# A nanobody against a Lactobacillaceae prophage protein

The target is a prophage protein from Lactobacillaceae.

Target sequence: MKKTKDLDELVFEAGSLVTSIDALDDFVYDYFVNKNIDHSEKLSGLITVIKQYAENHYTDIDDLNTFGGDEQ

Starting nanobody, numbered sequentially along the chain: QVQLQESGGGLVQAGGSLRLSCAASGNITSFNKMGWYRQAPGKEREFVASILGSRVTKYADSVKGRFTISRDNAKNTVYLQMNSLKPEDTAVYYCAVSSRSGRGSVDDVDYWGQGTQVTVSS

All structures and outcomes here are computed by a structural model and, however plausible, have not been checked by experiment.

## Round 1: Ser54→Gly + Arg55→His + Ser101→Ala + Gly102→Gln

It would seem that these substitutions, two in CDR2 and two in CDR3, leave predicted affinity lower. Neither design settles convincingly on the target, so contacts cannot explain the loss. The starting nanobody remains the baseline.

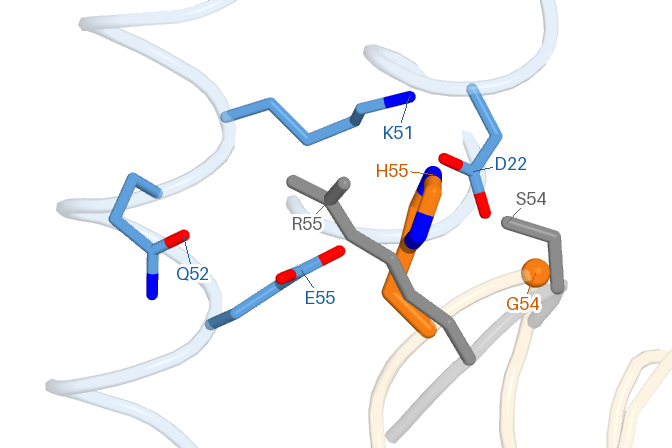
Ser54→Gly and Arg55→His with target Asp22, Lys51, Gln52 and Glu55; close-ups show old side chains in gray, new ones in orange and target residues in blue. Only one of the repeated predictions is pictured each time, with dashes for its possible hydrogen bonds; the description keeps to bonds found in a majority of the models.

## Round 2: Gly102→Gln

So, the Gly102→Gln variant versus the baseline: they are predicted to bind about the same. Placement is still uncertain, and this CDR3 substitution is dropped. Its neutrality suggests that the previous loss involves the other substitutions.

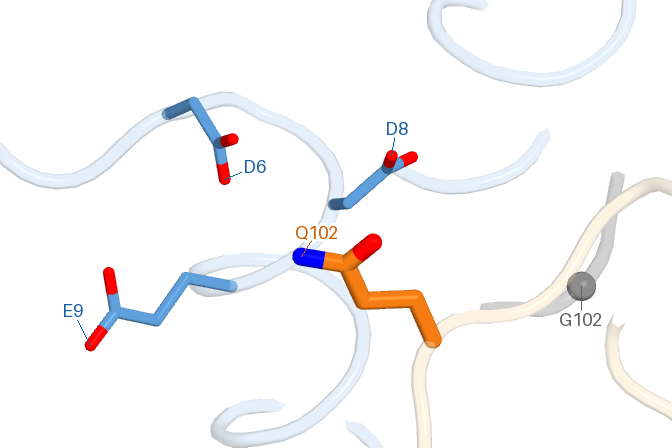
Gly102→Gln with target Asp6, Asp8 and Glu9, the old binder superimposed on the new pose.

## Round 3: Arg103→Lys

Predicted effect: Arg103→Lys in the binder's CDR3 strengthens binding. A credible pose emerges, with Lys103 resting against target Asn65. Both side chains are positive, so the slimmer tip of lysine may be what helps. This becomes the baseline.

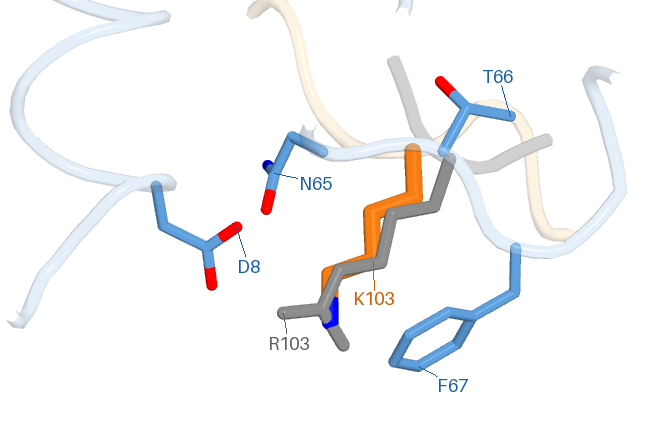
Arg103→Lys with target Asp8, Asn65, Thr66 and Phe67.

## Round 4: Gly53→Arg

It would seem that Gly53→Arg, in CDR2, leaves modelled affinity far lower. The glycine only grazes target Thr19 and Asp22, and with arginine the pose becomes unreliable. A long side chain may be hard to accommodate in this version of the loop, though no contacts confirm it. Glycine stays.

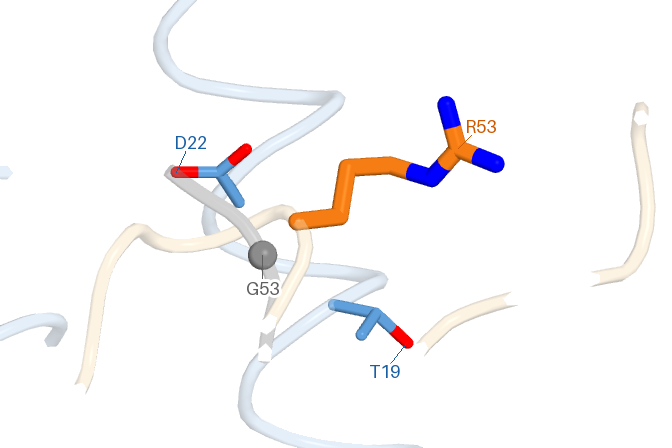
Gly53→Arg with target Thr19 and Asp22, the variant superimposed on the earlier design's pose.

## Round 5: Gly104→Tyr

The Gly104→Tyr variant versus the baseline: the variant is expected to bind tighter. Glycine at this CDR3 position has no lasting contact, whereas tyrosine lies against target Asp62 and Thr66 and hydrogen-bonds to Asp62. Its ring offers packing surface and its hydroxyl a partner for the carboxylate.

Elsewhere, binder Lys33 gains a hydrogen bond to target Tyr58, which binder Ser101 leaves. Binder Lys58 trades its hydrogen bond to Thr66 for a salt bridge with Asp63. Tyr104 is carried forward.

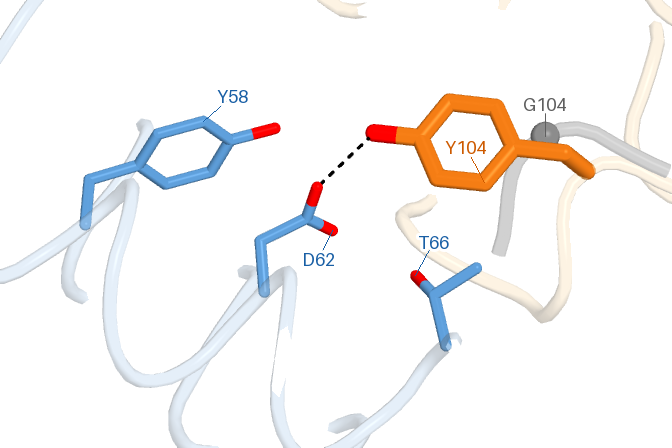
Gly104→Tyr with target Tyr58, Asp62 and Thr66.

## Round 6: Arg100→Leu

In the model, Arg100→Leu in the binder's CDR3 strengthens binding. Arginine merely brushes target Phe12. Leucine nestles against Phe12, Gly15 and Ser16, and its backbone hydrogen-bonds to target Tyr58. An aromatic ring beside a glycine makes a largely nonpolar surface, which plausibly suits leucine better than a charged group. Binder Ser101 also gains a hydrogen bond to Asp8, and binder Lys58 recovers its bond to Thr66. Leu100 joins the baseline.

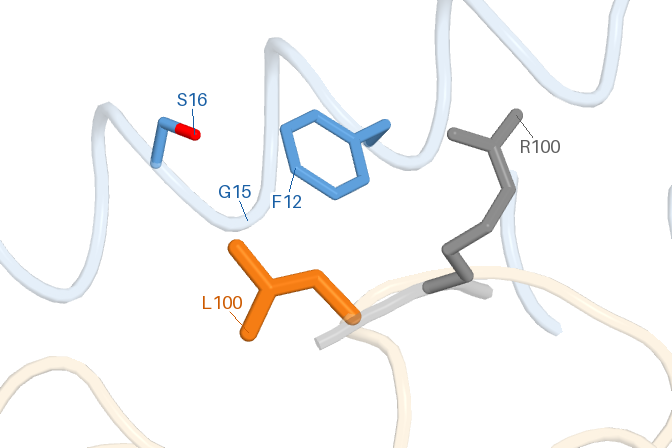
Arg100→Leu with target Phe12, Gly15 and Ser16.

## Round 7: Phe31→Ile + Gly53→Thr + Ser101→Lys + Lys103→Gly

These substitutions, spread over all three CDRs, would seem to leave predicted affinity far lower. In the baseline, Phe31 covers target Thr19, Ser20 and Ala23, and Gly53 skims Thr19 and Asp22. Ser101 bonds to Asp8 while touching Val11 and Phe12, and Lys103 hydrogen-bonds to Asn65. The variant has no dependable pose, so the damage cannot be apportioned, and the set is discarded.

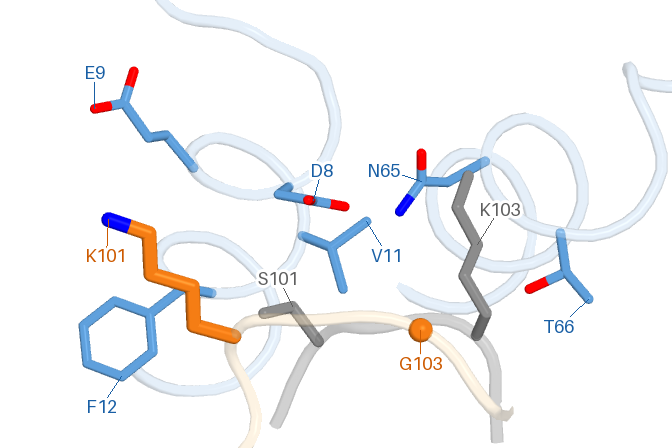
Ser101→Lys and Lys103→Gly with target Asp8, Glu9, Val11, Phe12, Asn65 and Thr66.

## Round 8: Tyr104→Arg

So, the Tyr104→Arg variant versus the baseline: the variant is predicted to bind much more weakly. Yet arginine forms salt bridges with target Asp62 and Asp63 and a hydrogen bond to Thr66. Meanwhile the ring's packing on Asp62 disappears, binder Lys58 loses its bond to Thr66, and Ser101 loses its hold on Asp8 and Val11. Arginine may compete with Lys58, which already pairs with these aspartates. Tyrosine stays.

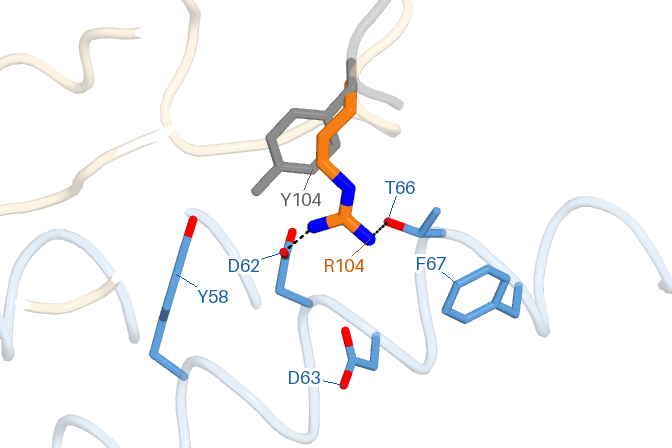
Tyr104→Arg with target Tyr58, Asp62, Asp63, Thr66 and Phe67.

## Round 9: Phe31→Leu

Computed effect: Phe31→Leu in the binder's CDR1 leaves binding about as it is. Leucine keeps target Thr19 but gives up Ser20 and Ala23, and binder Leu52 slips off Gly15. The ring's wider reach apparently adds little. The baseline keeps phenylalanine.

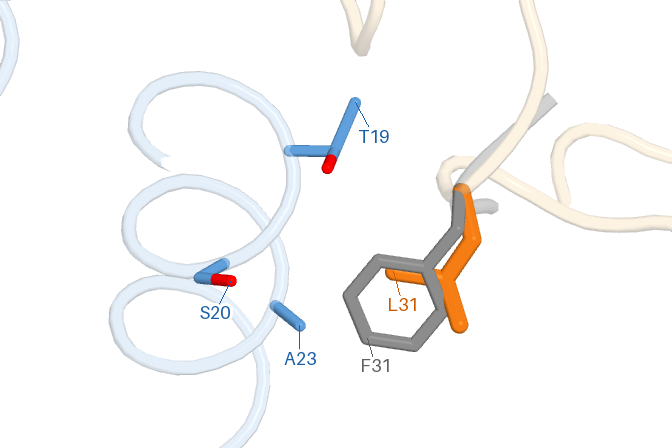
Phe31→Leu with target Thr19, Ser20 and Ala23.

## Round 10: Ser30→Gly + Arg55→Phe + Val56→Thr + Tyr104→Ile

It would seem that this combination, spanning all three CDRs, leaves expected affinity far lower. Ser30 has only glancing contacts, but Arg55 forms a salt bridge with target Glu55, despite the like charge of nearby Lys51. Val56 rests on target Glu55 and Tyr58, and Tyr104 bonds to Asp62. Losing several of these could explain the drop, but the variant cannot be placed reliably and no substitution is isolated. None is kept.

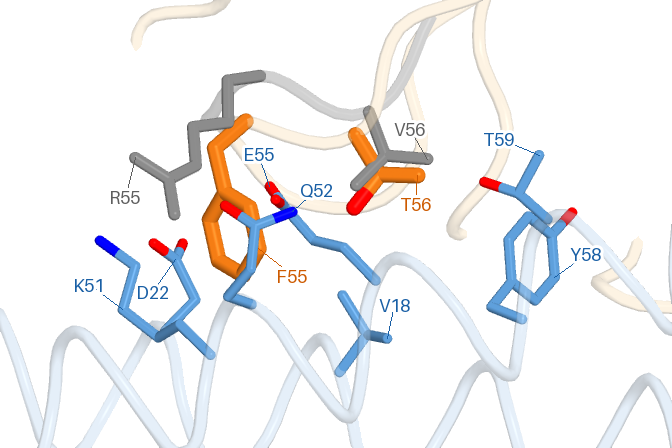
Arg55→Phe and Val56→Thr with target Val18, Asp22, Lys51, Gln52, Glu55, Tyr58 and Thr59.

## Round 11: Leu52→Trp

The Leu52→Trp variant versus the baseline: the variant binds far more weakly in the model. This CDR2 leucine sits among target Gly15, Val18, Thr19 and Tyr58, and tryptophan keeps all but Thr19. Binder Phe31 also leaves Ala23, Ser54 loses a hydrogen bond to Asp22, and Arg55 comes off Lys51. The bulky indole probably displaces its neighbours. Leucine stays.

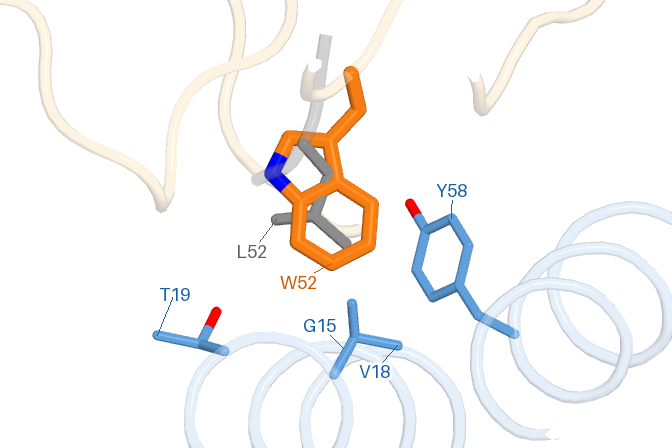
Leu52→Trp with target Gly15, Val18, Thr19 and Tyr58.

## Round 12: Phe31→Leu + Gly53→Asp + Lys58→Arg + Ser99→Ile

Predicted effect: these substitutions across the binder's three CDRs greatly weaken binding. No trustworthy pose remains. Phe31→Leu is tolerated alone, and Ser99 hardly reaches target Phe12. Asp53 would bring negative charge near target Asp22, while Arg58 replaces a lysine engaged with Asp62, Asp63, Thr66 and Phe67. These are possible causes only, and the baseline stands.

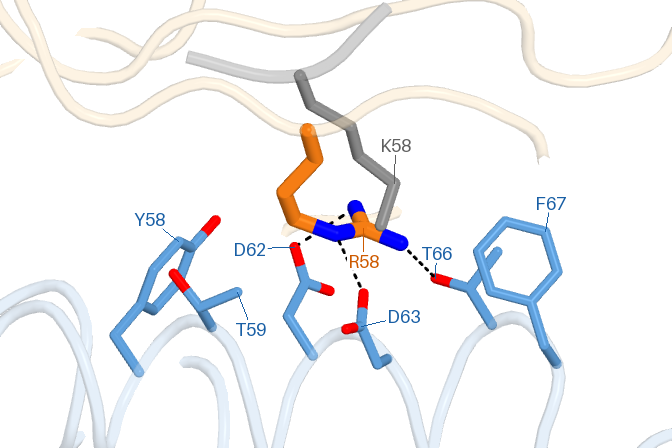
Lys58→Arg with target Tyr58, Thr59, Asp62, Asp63, Thr66 and Phe67.

## Round 13: Leu52→Ser

It would seem that Leu52→Ser leaves computed affinity far lower. Serine keeps no stable contact with the target patch that leucine fills. Binder Lys33 switches from target Tyr58 to Asp62, Phe31 shifts from Ala23 toward Ser16, and Ser54 loses a hydrogen bond to Asp22. Together with the tryptophan result, this suggests a site for a medium-sized hydrophobic side chain. Leu52 is retained.

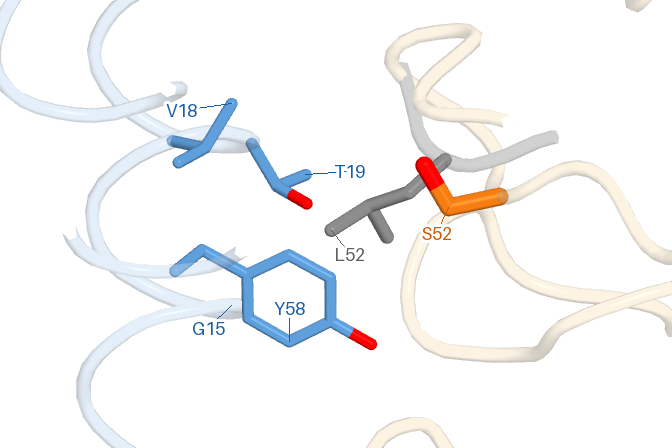
Leu52→Ser with target Gly15, Val18, Thr19 and Tyr58.

## Round 14: Val56→Gly

So, the Val56→Gly variant versus the baseline: the variant is expected to bind more weakly. Valine packs against target Glu55 and Tyr58, whereas glycine just skims Glu55 and Thr59. CDR2 rearranges, with Leu52 leaving Thr19 and Ser54 exchanging a hydrogen bond to Asp22 for a backbone bond to Glu55. Valine probably both supplies surface and steadies the loop, and it stays.

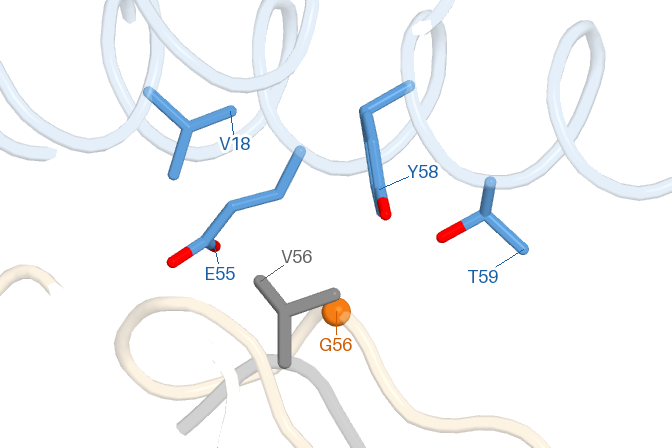
Val56→Gly with target Val18, Glu55, Tyr58 and Thr59.

## Round 15: Lys33→Asn

In the model, Lys33→Asn in the binder's CDR1 sharply weakens binding. Lysine hydrogen-bonds to target Tyr58, which the shorter asparagine scarcely reaches. Binder Leu100 also loses Ser16 and its backbone bond to Tyr58, and Ser101 loses its bond to Asp8. The long lysine may therefore help seat CDR3 as well. It is retained.

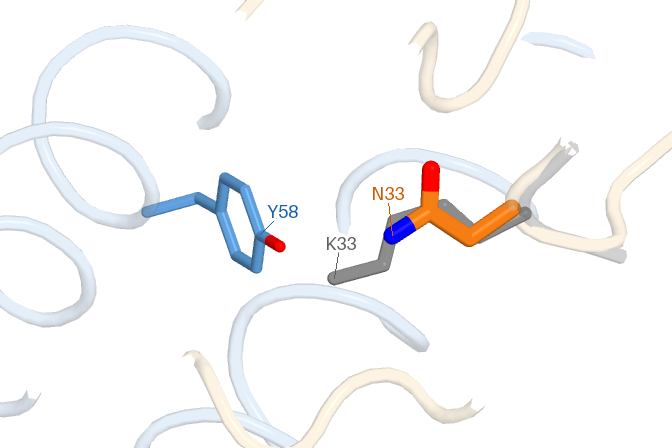
Lys33→Asn with target Tyr58.

## Round 16: Asn32→Asp + Gly53→Arg + Ser54→Lys + Ser98→Leu

It would seem that these substitutions leave predicted affinity higher. In CDR2, Arg53 and Lys54 each form salt bridges with target Asp22 and Asp26, replacing glycine's faint contacts and serine's hydrogen bonds to Asp22 and Lys51. Arg53 also packs on Thr19, as does Asp32 in CDR1, where asparagine had no steady contact. Position 98 in CDR3 stays clear of the target. Binder Phe31 releases Thr19 and Ala23, and Leu52 releases Gly15.

Matching positive charges to an acidic patch is a plausible explanation, but no substitution can take the credit alone. Gly53→Arg by itself is strongly unfavorable in round 4, so its effect appears to depend on these partners or on the intervening CDR3 changes. All four enter the baseline.

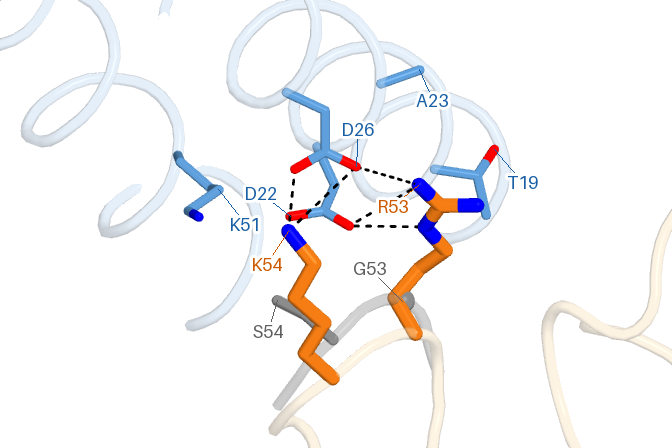
Gly53→Arg and Ser54→Lys with target Thr19, Asp22, Ala23, Asp26 and Lys51.

## Round 17: Tyr104→Phe

The Tyr104→Phe variant versus the baseline: the variant is predicted to bind far more weakly. Without the hydroxyl, the ring loses target Asp62 and lies against Thr66 and Phe67. Binder Gly102 loses its backbone hydrogen bond to Asn65, although Lys103 gains contact there. Since arginine also fares poorly, this position seems to need ring and hydroxyl together. Tyrosine stays.

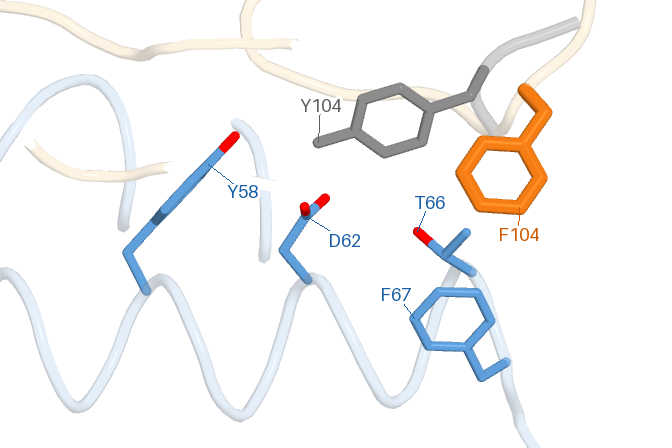
Tyr104→Phe with target Tyr58, Asp62, Thr66 and Phe67.

## The final design

The best design is that of round 16, with a confidently modelled interface and far stronger predicted binding than the start. It carries Asn32→Asp + Gly53→Arg + Ser54→Lys + Ser98→Leu + Arg100→Leu + Arg103→Lys + Gly104→Tyr.

Final sequence: QVQLQESGGGLVQAGGSLRLSCAASGNITSFDKMGWYRQAPGKEREFVASILRKRVTKYADSVKGRFTISRDNAKNTVYLQMNSLKPEDTAVYYCAVLSLSGKYSVDDVDYWGQGTQVTVSS

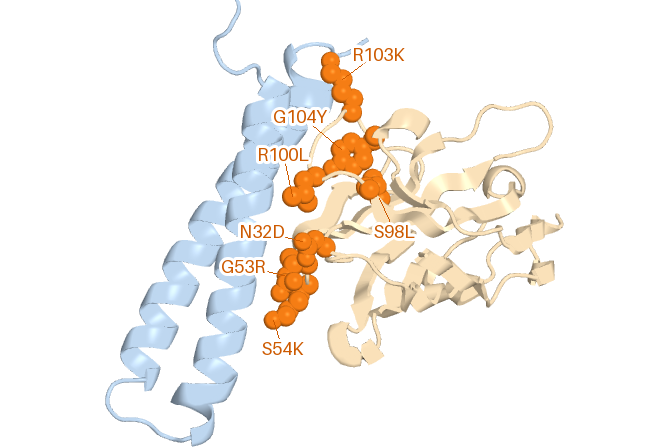
The final complex, with the target in pale blue, the binder in pale orange and side chains that differ from the start as orange spheres.

## What this target wants from a binder

On this helical surface, the predictions favor moderately sized hydrophobic side chains at the nonpolar patches: binder Leu52 against target Val18 and Tyr58, Val56 against Glu55 and Tyr58, and Leu100 against Phe12 and Gly15.

They also favor well-placed polar groups: binder Lys33 reaching target Tyr58, and Tyr104 both packing on and bonding to Asp62. Lysine is preferred to arginine at binder position 103, while Ser101 and the Gly102 backbone hold CDR3 against target Asp8 and Asn65.

Positive side chains meet the target's acidic sites, with binder Arg53 and Lys54 at Asp22 and Asp26, Arg55 at Glu55, and Lys58 at Asp62 and Asp63. Support for these comes from modelled contacts and combined substitutions, so their individual worth is less certain.

The predictions argue against a much larger or smaller residue at binder position 52, shortening 33 or 56, and replacing Tyr104 with phenylalanine or arginine. Even on this acidic target, added positive charge is favored only where the surrounding loops can accommodate it.